# Side-chain substitutions in a nanobody designed against a sulfurtransferase

The target is a sulfurtransferase from Gammaproteobacteria.

Target sequence: MDVEFNPAGFLKNPDDWNEDVMRYIAEREGIELTDEIIDYVKSARAYYQENAVVPPLREFSKMHGGDRKGTHLNKLFHGGPMKKIAMLGGLPQPTGCV

Starting nanobody (VHH), numbered sequentially rather than by an antibody scheme: QVQLQESGGGLVQAGGSLRLSCAASGNIERLYLLGWYRQAPGKEREFVAAIGWLGTARYADSVKGRFTISRDNAKNTVYLQMNSLKPEDTAVYYCASLLQGYWGQGTQVTVSS

Predicted structure:
């Protein structure tokens, strides 16, 4: 892979993101890329393009029909859903509760 | 800007079926998350279903197993197939682009007993 990552595993230049980069990150992190996970990644990228921030878990979960605690997202990702979504999407590492 | 146009509402007997459509136009390239909400008289607008670009769907518990959301990205259209309709499904149904906050005008669905 000829793109650069920071020590935390996040893409350094967001313009380098593409689906091959997403697949590389998923394999590295042990995440099975399903259509559902790809849809969440694309949604988070679109949110970032509109708002210049990674969406908070509560808002992102509710936006997708889930509860405010992000129960489905936490189960799907085995914890840390917004961190993993941001990493897969070439977005900045989120701060706070993920 | 995005415009959303609902159609397919109407009067139907309990146990019946109805299919709603929502055609999107305008600057549509950012419509990754589309959904349906509904509002009955005197009640708050409530979530019904949402669908992502690749077809991942989620539903309110009250409609699971009876309603199906789908989308045709080539036509920029989202659908809501409503089966086994109940009088409590009576509402104005709104199409929404959930990430951008655009809403359609709504289409009335009335389920008679």
């Amino acid at each position: 892979m000829d793109v650069e990552f920071n020590p935390a595993g996040f893409l350094k230049n967001p313009d380098d993101w593409n689906e091959d980069v997403m697949r590389y990150i998923a394999e590295r992190e042990g995440i099975e890329l399903t259509d559902e996970i790809i849809d969440y990644v694309k949604s988070a990228r679109a949110y970032y393009q509109e708002n210049a921030v990674v969406p908070p878990l509560r808002e992102f979960s509710k936006m997708h029909g889930g509860d405010r605690k992000g129960t489905h997202l936490n189960k799907l990702f085995h914890g840390g859903p917004m961190k993993k979504i941001a990493m897969l999407g070439g977005l900045p590492q989120p701060t706070g509760c993920v | 800007q995005v415009q959303l146009q609902e159609s397919g509402g109407g009067l139907v007997q309990a146990g019946g079926s109805l299919r709603l459509s929502c055609a999107a136009s305008g600057n549509i390239e950012r419509l990754y998350l589309l959904g349906w909400y509904r509002q009955a008289p005197g009640k708050e607008r409530e979530f019904v279903a949402a669908i992502g670009w690749l077809g991942t769907a989620r539903y309110a518990d009250s409609v699971k197993g009876r309603f199906t959301i789908s989308r045709d990205n080539a036509k920029n259209t989202v659908y809501l197939q409503m089966n086994s309709l109940k009088p409590e499904d009576t509402a104005v149904y709104y199409c929404a682009s959930l990430l951008q906050g655009y809403w359609g005008q709504g289409t009335q669905v009335t389920v008679s007993s």

Every structure and every effect on binding described here is a computed prediction, not a measurement.

## 1. Leu98 to Phe

The first mutant puts an aromatic ring in place of the nanobody's Leu98, a CDR3 residue that only grazes target Met63. The substitution is predicted to diminish binding sharply. No reliable bound arrangement emerges, so there are no new contacts to inspect, but the ring may be too bulky here. The starting design remains the parent.

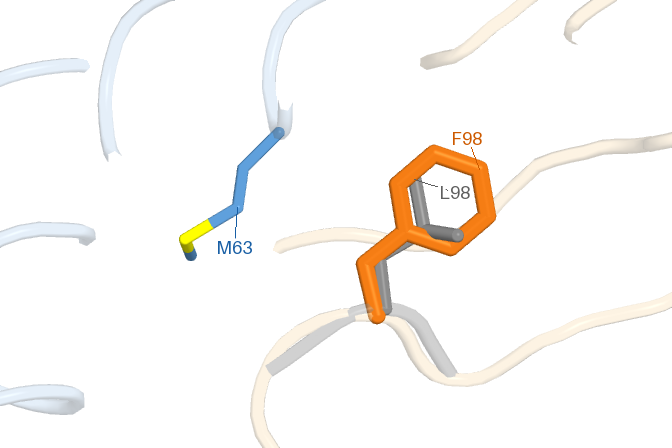
Leu98 to Phe beside target Met63, with the old side chain in gray, the new one in orange and the target's residues in blue. These views use one predicted model apiece and draw its polar contacts as dashes; the description keeps to bonds found in a majority of the models.

## 2. Leu54 to Lys

In CDR2, Leu54 rests against target Asp35, Ile38 and Asp39, and its backbone hydrogen-bonds to Asp39. With lysine here, predicted affinity is far lower, and the mutant cannot be placed on the target with confidence. A positive charge looks attractive beside aspartates, but it probably cannot replace leucine's nonpolar packing.

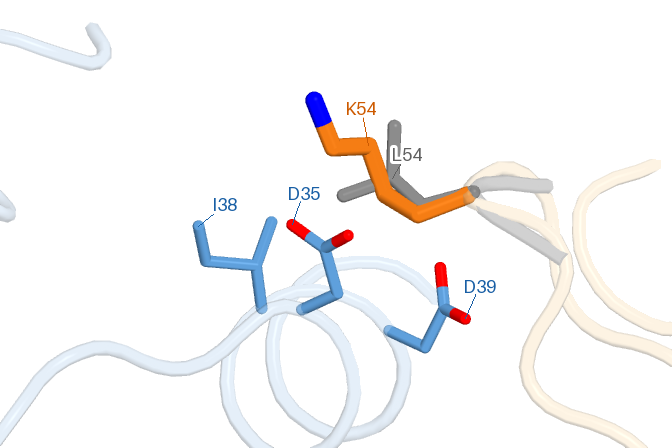
Leu54 to Lys, with target Asp35, Ile38 and Asp39.

## 3. Leu33 to Gln

Leu33 of CDR1 lies against target Met63 and His64. Exchanging it for glutamine lowers predicted affinity. The modelled complex becomes uncertain, perhaps because a polar amide is a poor partner for the greasy side chain of methionine.

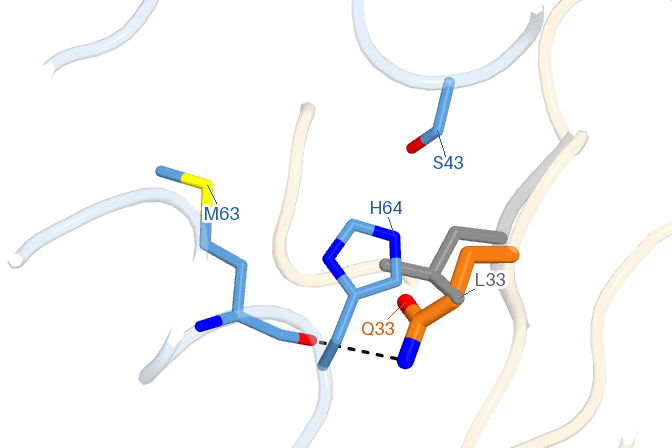
Leu33 to Gln, with target Ser43, Met63 and His64.

## 4. Thr56 to Glu

Thr56 in CDR2 touches target Glu36 and Asp39, hydrogen-bonding to the latter through both backbone and side chain. Glutamate is predicted to diminish binding greatly, and it yields no dependable structure of the complex. A likely reason is that it removes a hydroxyl donor while bringing negative charge to an acidic patch.

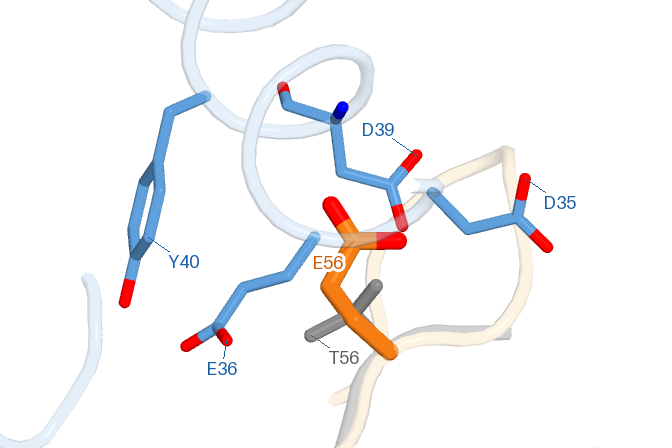
Thr56 to Glu, laid onto the parent's pose, with target Asp35, Glu36, Asp39 and Tyr40.

## 5. Leu54 to Ser

Small, polar serine replaces the CDR2 leucine that meets target Asp35, Ile38 and Asp39. Predicted affinity falls far below the parent's. The mutant's position on the target is unresolved; serine is presumably too short and too polar to cover the surface that leucine does.

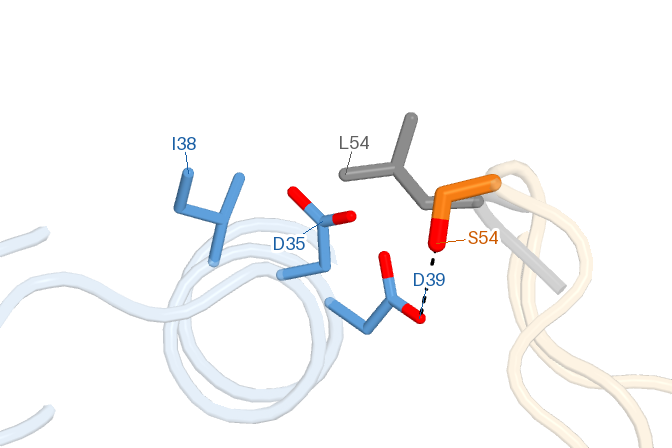
Leu54 to Ser, with target Asp35, Ile38 and Asp39.

## 6. Leu54 to Phe

Phenylalanine offers a larger hydrophobic group to Leu54's target neighbours, Asp35, Ile38 and Asp39. The prediction is a steep loss of binding, with no trustworthy placement. Hydrophobicity alone seems insufficient, since a flat, rigid ring may not fit where a branched aliphatic chain does.

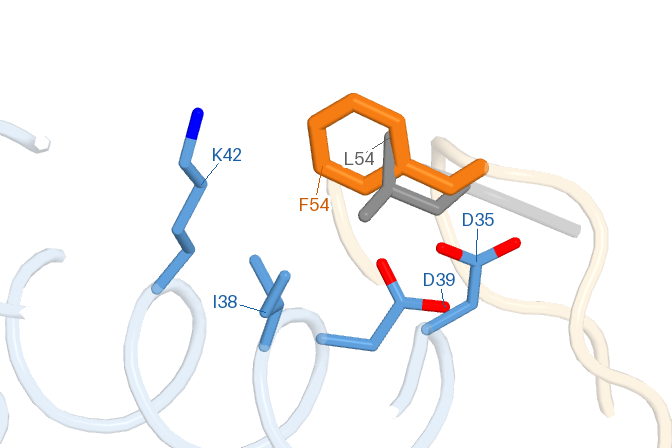
Leu54 to Phe, with target Asp35, Ile38, Asp39 and Lys42.

## 7. Arg58 to Asn

Arg58 in CDR2 hydrogen-bonds to the backbone of target His64 and leans on His64 and His72. Substituting asparagine is predicted to boost binding, and this mutant becomes the parent. Asn58 keeps only the packing against His64, so the contacts do not explain the gain. Shedding arginine's charge or flexibility might help.

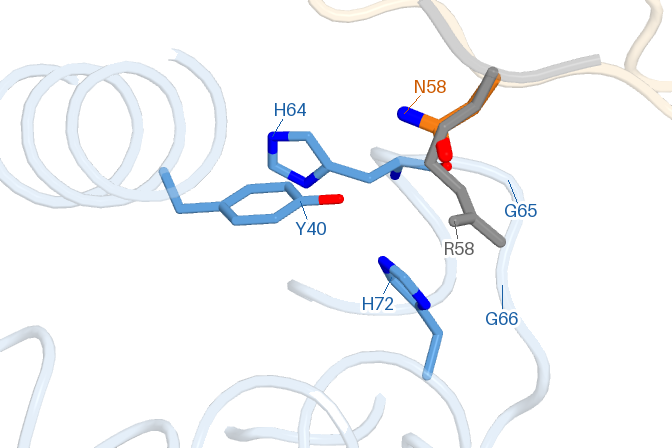
Arg58 to Asn, with target Tyr40, His64, Gly65, Gly66 and His72.

## 8. Leu99 to Tyr

In the new parent, Leu99 of CDR3 sits against Ser43 and Tyr47 on a target helix. Tyrosine makes predicted affinity much lower and is not kept. It reaches target Ala46, Tyr47 and Met63 while leaving Ser43. Those contacts alone do not account for the loss, though the large ring or its hydroxyl may be awkward to accommodate.

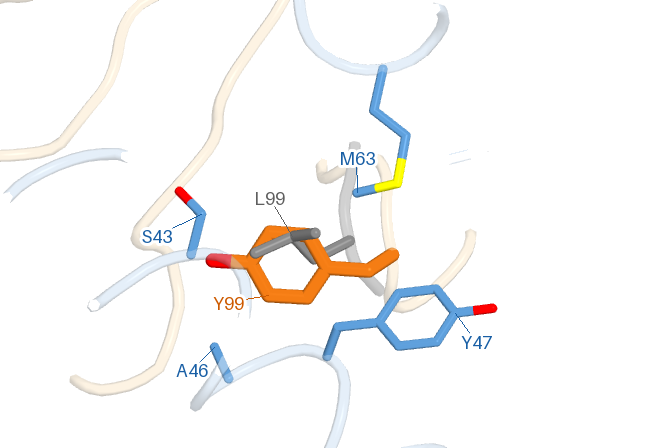
Leu99 to Tyr, with target Ser43, Ala46, Tyr47 and Met63.

## 9. Leu33 to Asn

Leu33, still in contact with target Met63 and His64, becomes asparagine, which is similar in size but polar. Binding is predicted to diminish greatly, and no convincing complex forms in the model. Taken with the glutamine mutant, this suggests that the position needs a nonpolar surface.

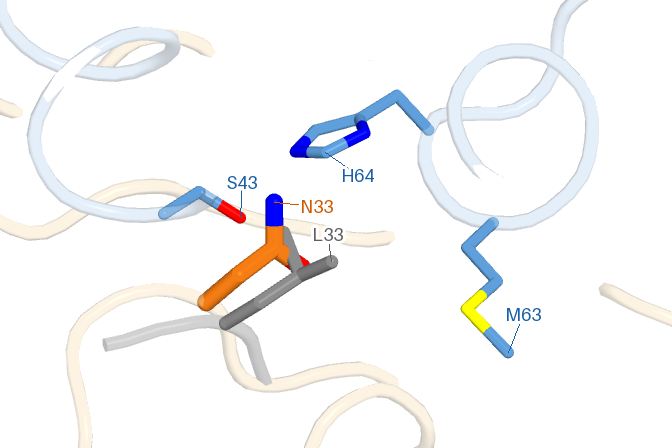
Leu33 to Asn, with target Ser43, Met63 and His64.

## 10. Leu99 to Ile

This substitution swaps Leu99, next to target Ser43 and Tyr47, for an isomer that branches closer to the backbone. Predicted affinity is higher, so Ile99 joins Asn58 in the parent. Isoleucine retains leucine's contacts and adds target Ala46, Glu50 and Met63. Its shape probably matches this helical surface better, without the bulk of tyrosine.

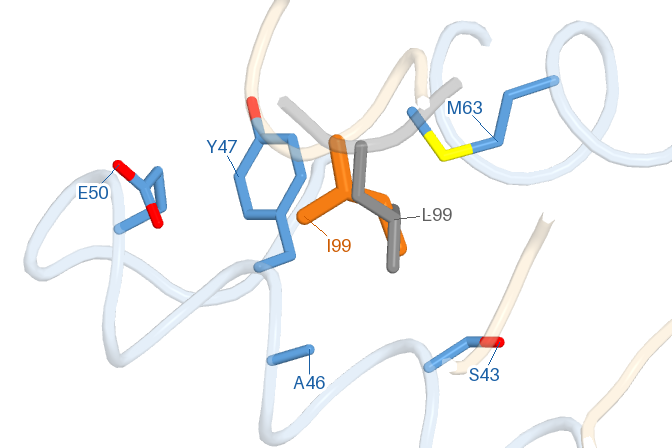
Leu99 to Ile, with target Ser43, Ala46, Tyr47, Glu50 and Met63.

## 11. Asn58 to Tyr

Asn58, which touches target His64, gives way to tyrosine. Predicted binding is essentially unchanged, and the parent keeps asparagine. The ring contacts target Tyr40 as well as His64, but nanobody Gly55 loses its backbone hydrogen bond to target Asp39, and nanobody Ile99 parts from target Met63. The gain and the losses may cancel.

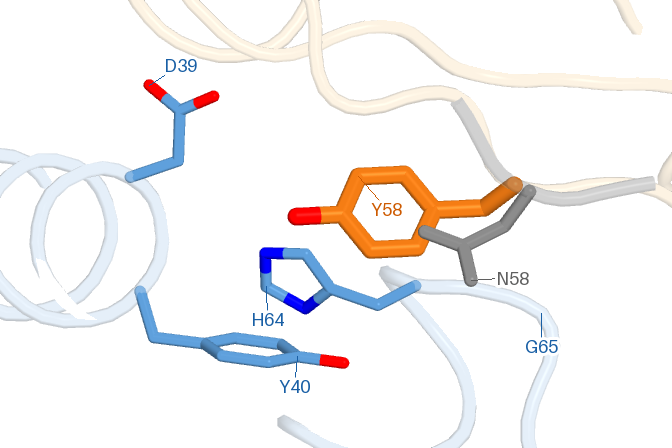
Asn58 to Tyr, with target Asp39, Tyr40, His64 and Gly65.

## 12. Trp53 to Val

Trp53 in CDR2 engages target Asp39 through a backbone hydrogen bond. The much smaller valine leaves predicted affinity about level, so tryptophan stays. Val53 makes the same bond, which suggests that the main chain matters more than the side chain here.

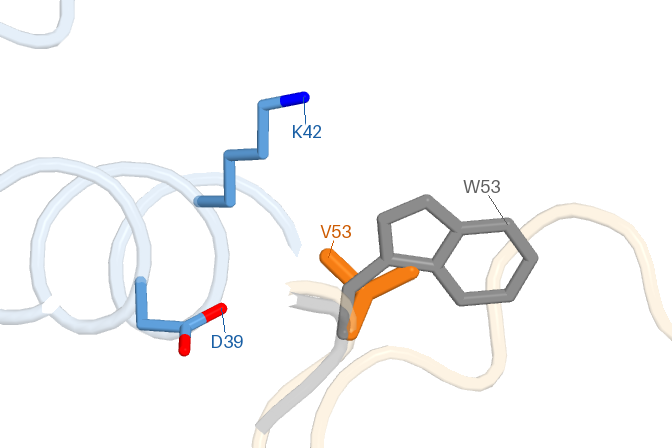
Trp53 to Val, with target Asp39 and Lys42.

## 13. Leu54 to Glu

Glutamate takes the place of Leu54 alongside target Asp35, Ile38 and Asp39. This mutant has far lower predicted affinity and no well-defined binding mode. Lost aliphatic packing is the likely cause, as with the earlier substitutions here, and repulsion from the aspartates could add to it.

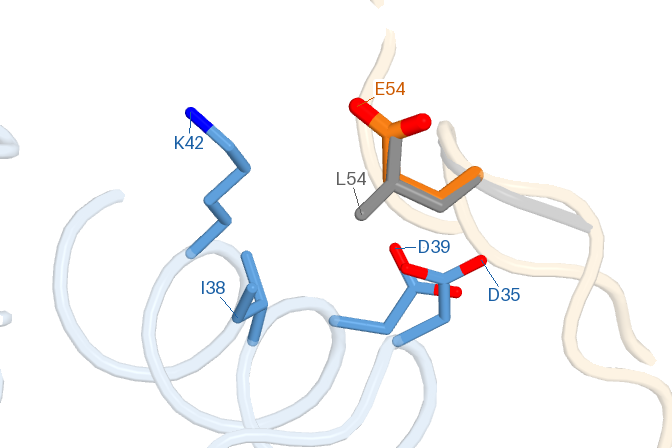
Leu54 to Glu, laid onto the parent's pose, with target Asp35, Ile38, Asp39 and Lys42.

## 14. Gly52 to Leu

Gly52 of CDR2 has no side chain and makes only glancing contact with target Asp39. Adding leucine is predicted to boost binding, and the substitution is carried forward. Leu52 nestles against target Asp39, Tyr40 and His64, apparently filling space that glycine leaves empty.

The surrounding interface shifts too. Nanobody Tyr32 gains a hydrogen bond to target Asp39 and packing against Asp39 and Ser43. Meanwhile, the nanobody's Trp53 loses its backbone bond to Asp39, and its Asn58 and Ile99 give up packing against target His64 and Ser43, respectively. The new contacts seem to outweigh those lost.

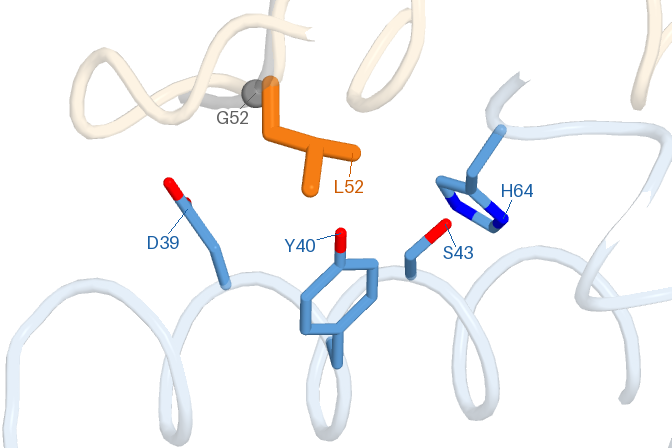
Gly52 to Leu, with target Asp39, Tyr40, Ser43 and His64.

## 15. Leu98 to Val

Leu98, which in the current parent rests against target Met63, is shortened to valine. Predicted affinity hardly moves, and leucine is retained. Valine still reaches Met63, so the position appears to tolerate a smaller aliphatic group, whereas phenylalanine in the starting design may have been too large.

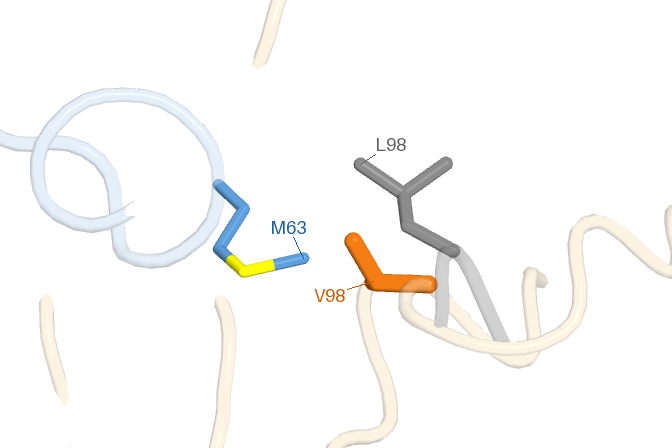
Leu98 to Val, with target Met63.

## 16. Leu54 to Asn

Asparagine roughly preserves the size of Leu54 while presenting an amide to target Asp35, Ile38 and Asp39. It is predicted to diminish binding severely, and the geometry of the complex is left in doubt. Matching leucine's size without its nonpolar character does not seem to be enough.

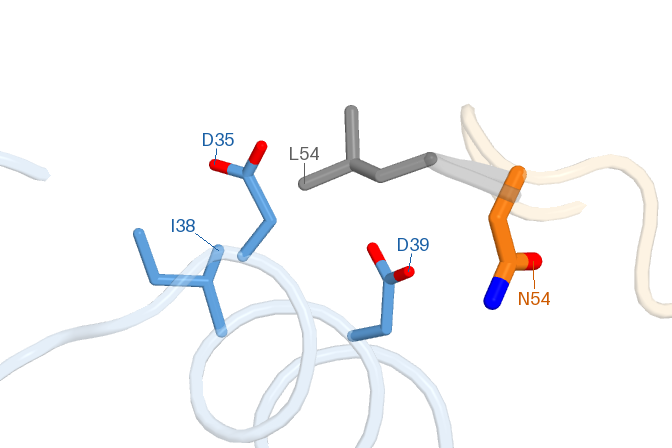
Leu54 to Asn, with target Asp35, Ile38 and Asp39.

## 17. Arg30 to Tyr

Arg30 in CDR1 forms a salt bridge with target Glu50. With tyrosine instead, predicted binding is comparable, and the parent stands. Tyr30 merely brushes Glu50, so the salt bridge may contribute little, as is common for ion pairs exposed to water.

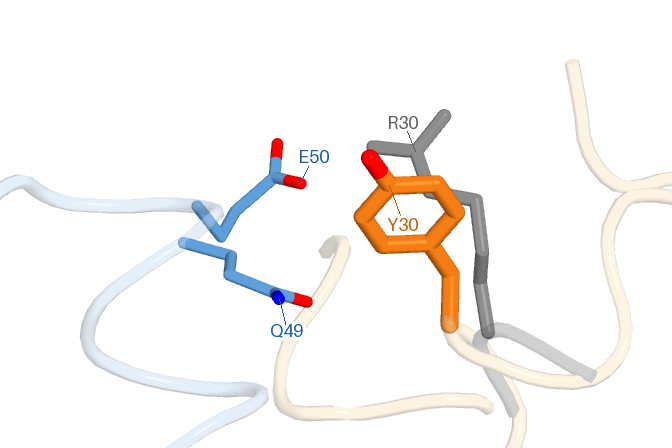
Arg30 to Tyr, with target Gln49 and Glu50.

## 18. Leu54 to Ser

Serine is now tried in the parent carrying Leu52, Asn58 and Ile99, where Leu54 still lies against target Asp35, Ile38 and Asp39. Predicted affinity is much lower, and leucine stays.

This time the contacts can be read. Ser54 keeps the backbone hydrogen bond to Asp39 and adds another through its hydroxyl, but leucine's packing disappears. Nanobody Tyr32 also loses its hydrogen bond to target Asp39 and its packing against Asp39 and Ser43, although nanobody Ile99 regains Ser43. The added hydrogen bond apparently cannot pay for these losses.

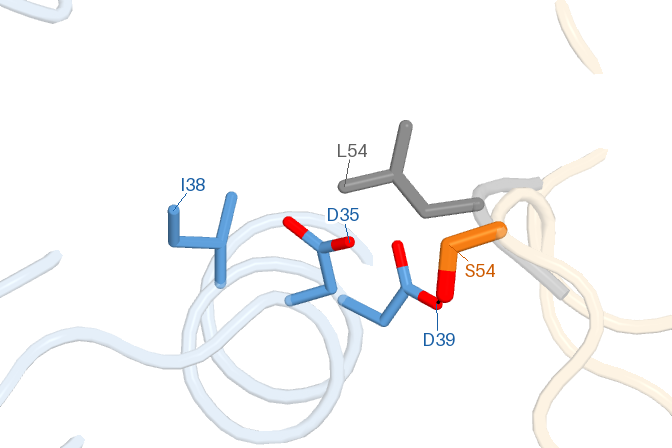
Leu54 to Ser in the later parent, with target Asp35, Ile38 and Asp39.

## The final design and what the target wants

The best design is mutant 14, which combines Arg58 to Asn, Leu99 to Ile and Gly52 to Leu. Its predicted affinity is far higher than the starting nanobody's, and its interface is modelled with confidence.

Final sequence: QVQLQESGGGLVQAGGSLRLSCAASGNIERLYLLGWYRQAPGKEREFVAAILWLGTANYADSVKGRFTISRDNAKNTVYLQMNSLKPEDTAVYYCASLIQGYWGQGTQVTVSS

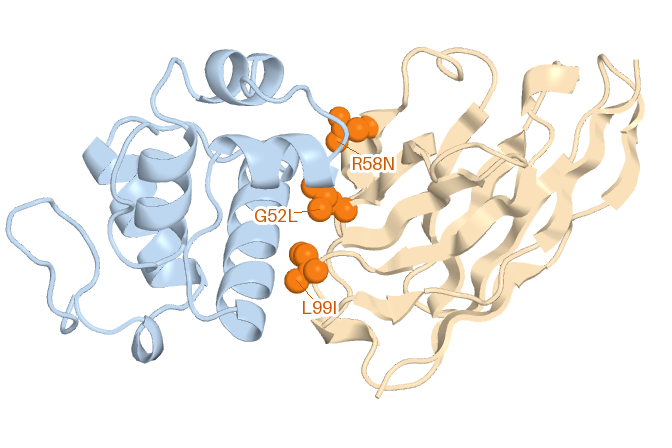
The final complex, with the target in pale blue, the nanobody in pale orange and the side chains that differ from the start as orange spheres.

The predictions favor a binder that surrounds target Asp39 with neutral hydrogen-bond donors and aliphatic packing. The nanobody supplies the donors through the backbone of Leu54, Gly55 and Thr56 and the hydroxyls of Tyr32 and Thr56. Leucine is strongly preferred at position 54 over every charged, polar or aromatic replacement tried, and leucine at 52 extends the packing to target Tyr40 and His64.

Around target Met63, the predictions again favor branched aliphatic side chains on the nanobody: leucine at 33, leucine or valine at 98, and isoleucine at 99, which also reaches target Ala46, Tyr47 and Glu50. At nanobody position 58, asparagine is preferred to arginine, with tyrosine about equal to asparagine; in the final model, Asn58 hydrogen-bonds to target Tyr40 and the backbone of His64. Nanobody positions 30 and 53 look more permissive, though each was probed with only one substitution.

The changes to avoid in the nanobody, by these predictions, are replacing Leu54, putting glutamate at 56, putting an amide at 33 and putting aromatic rings at 98 or 99. Although this face of the target is acidic, its modelled binding seems to depend more on well-fitted nonpolar side chains than on opposite charges.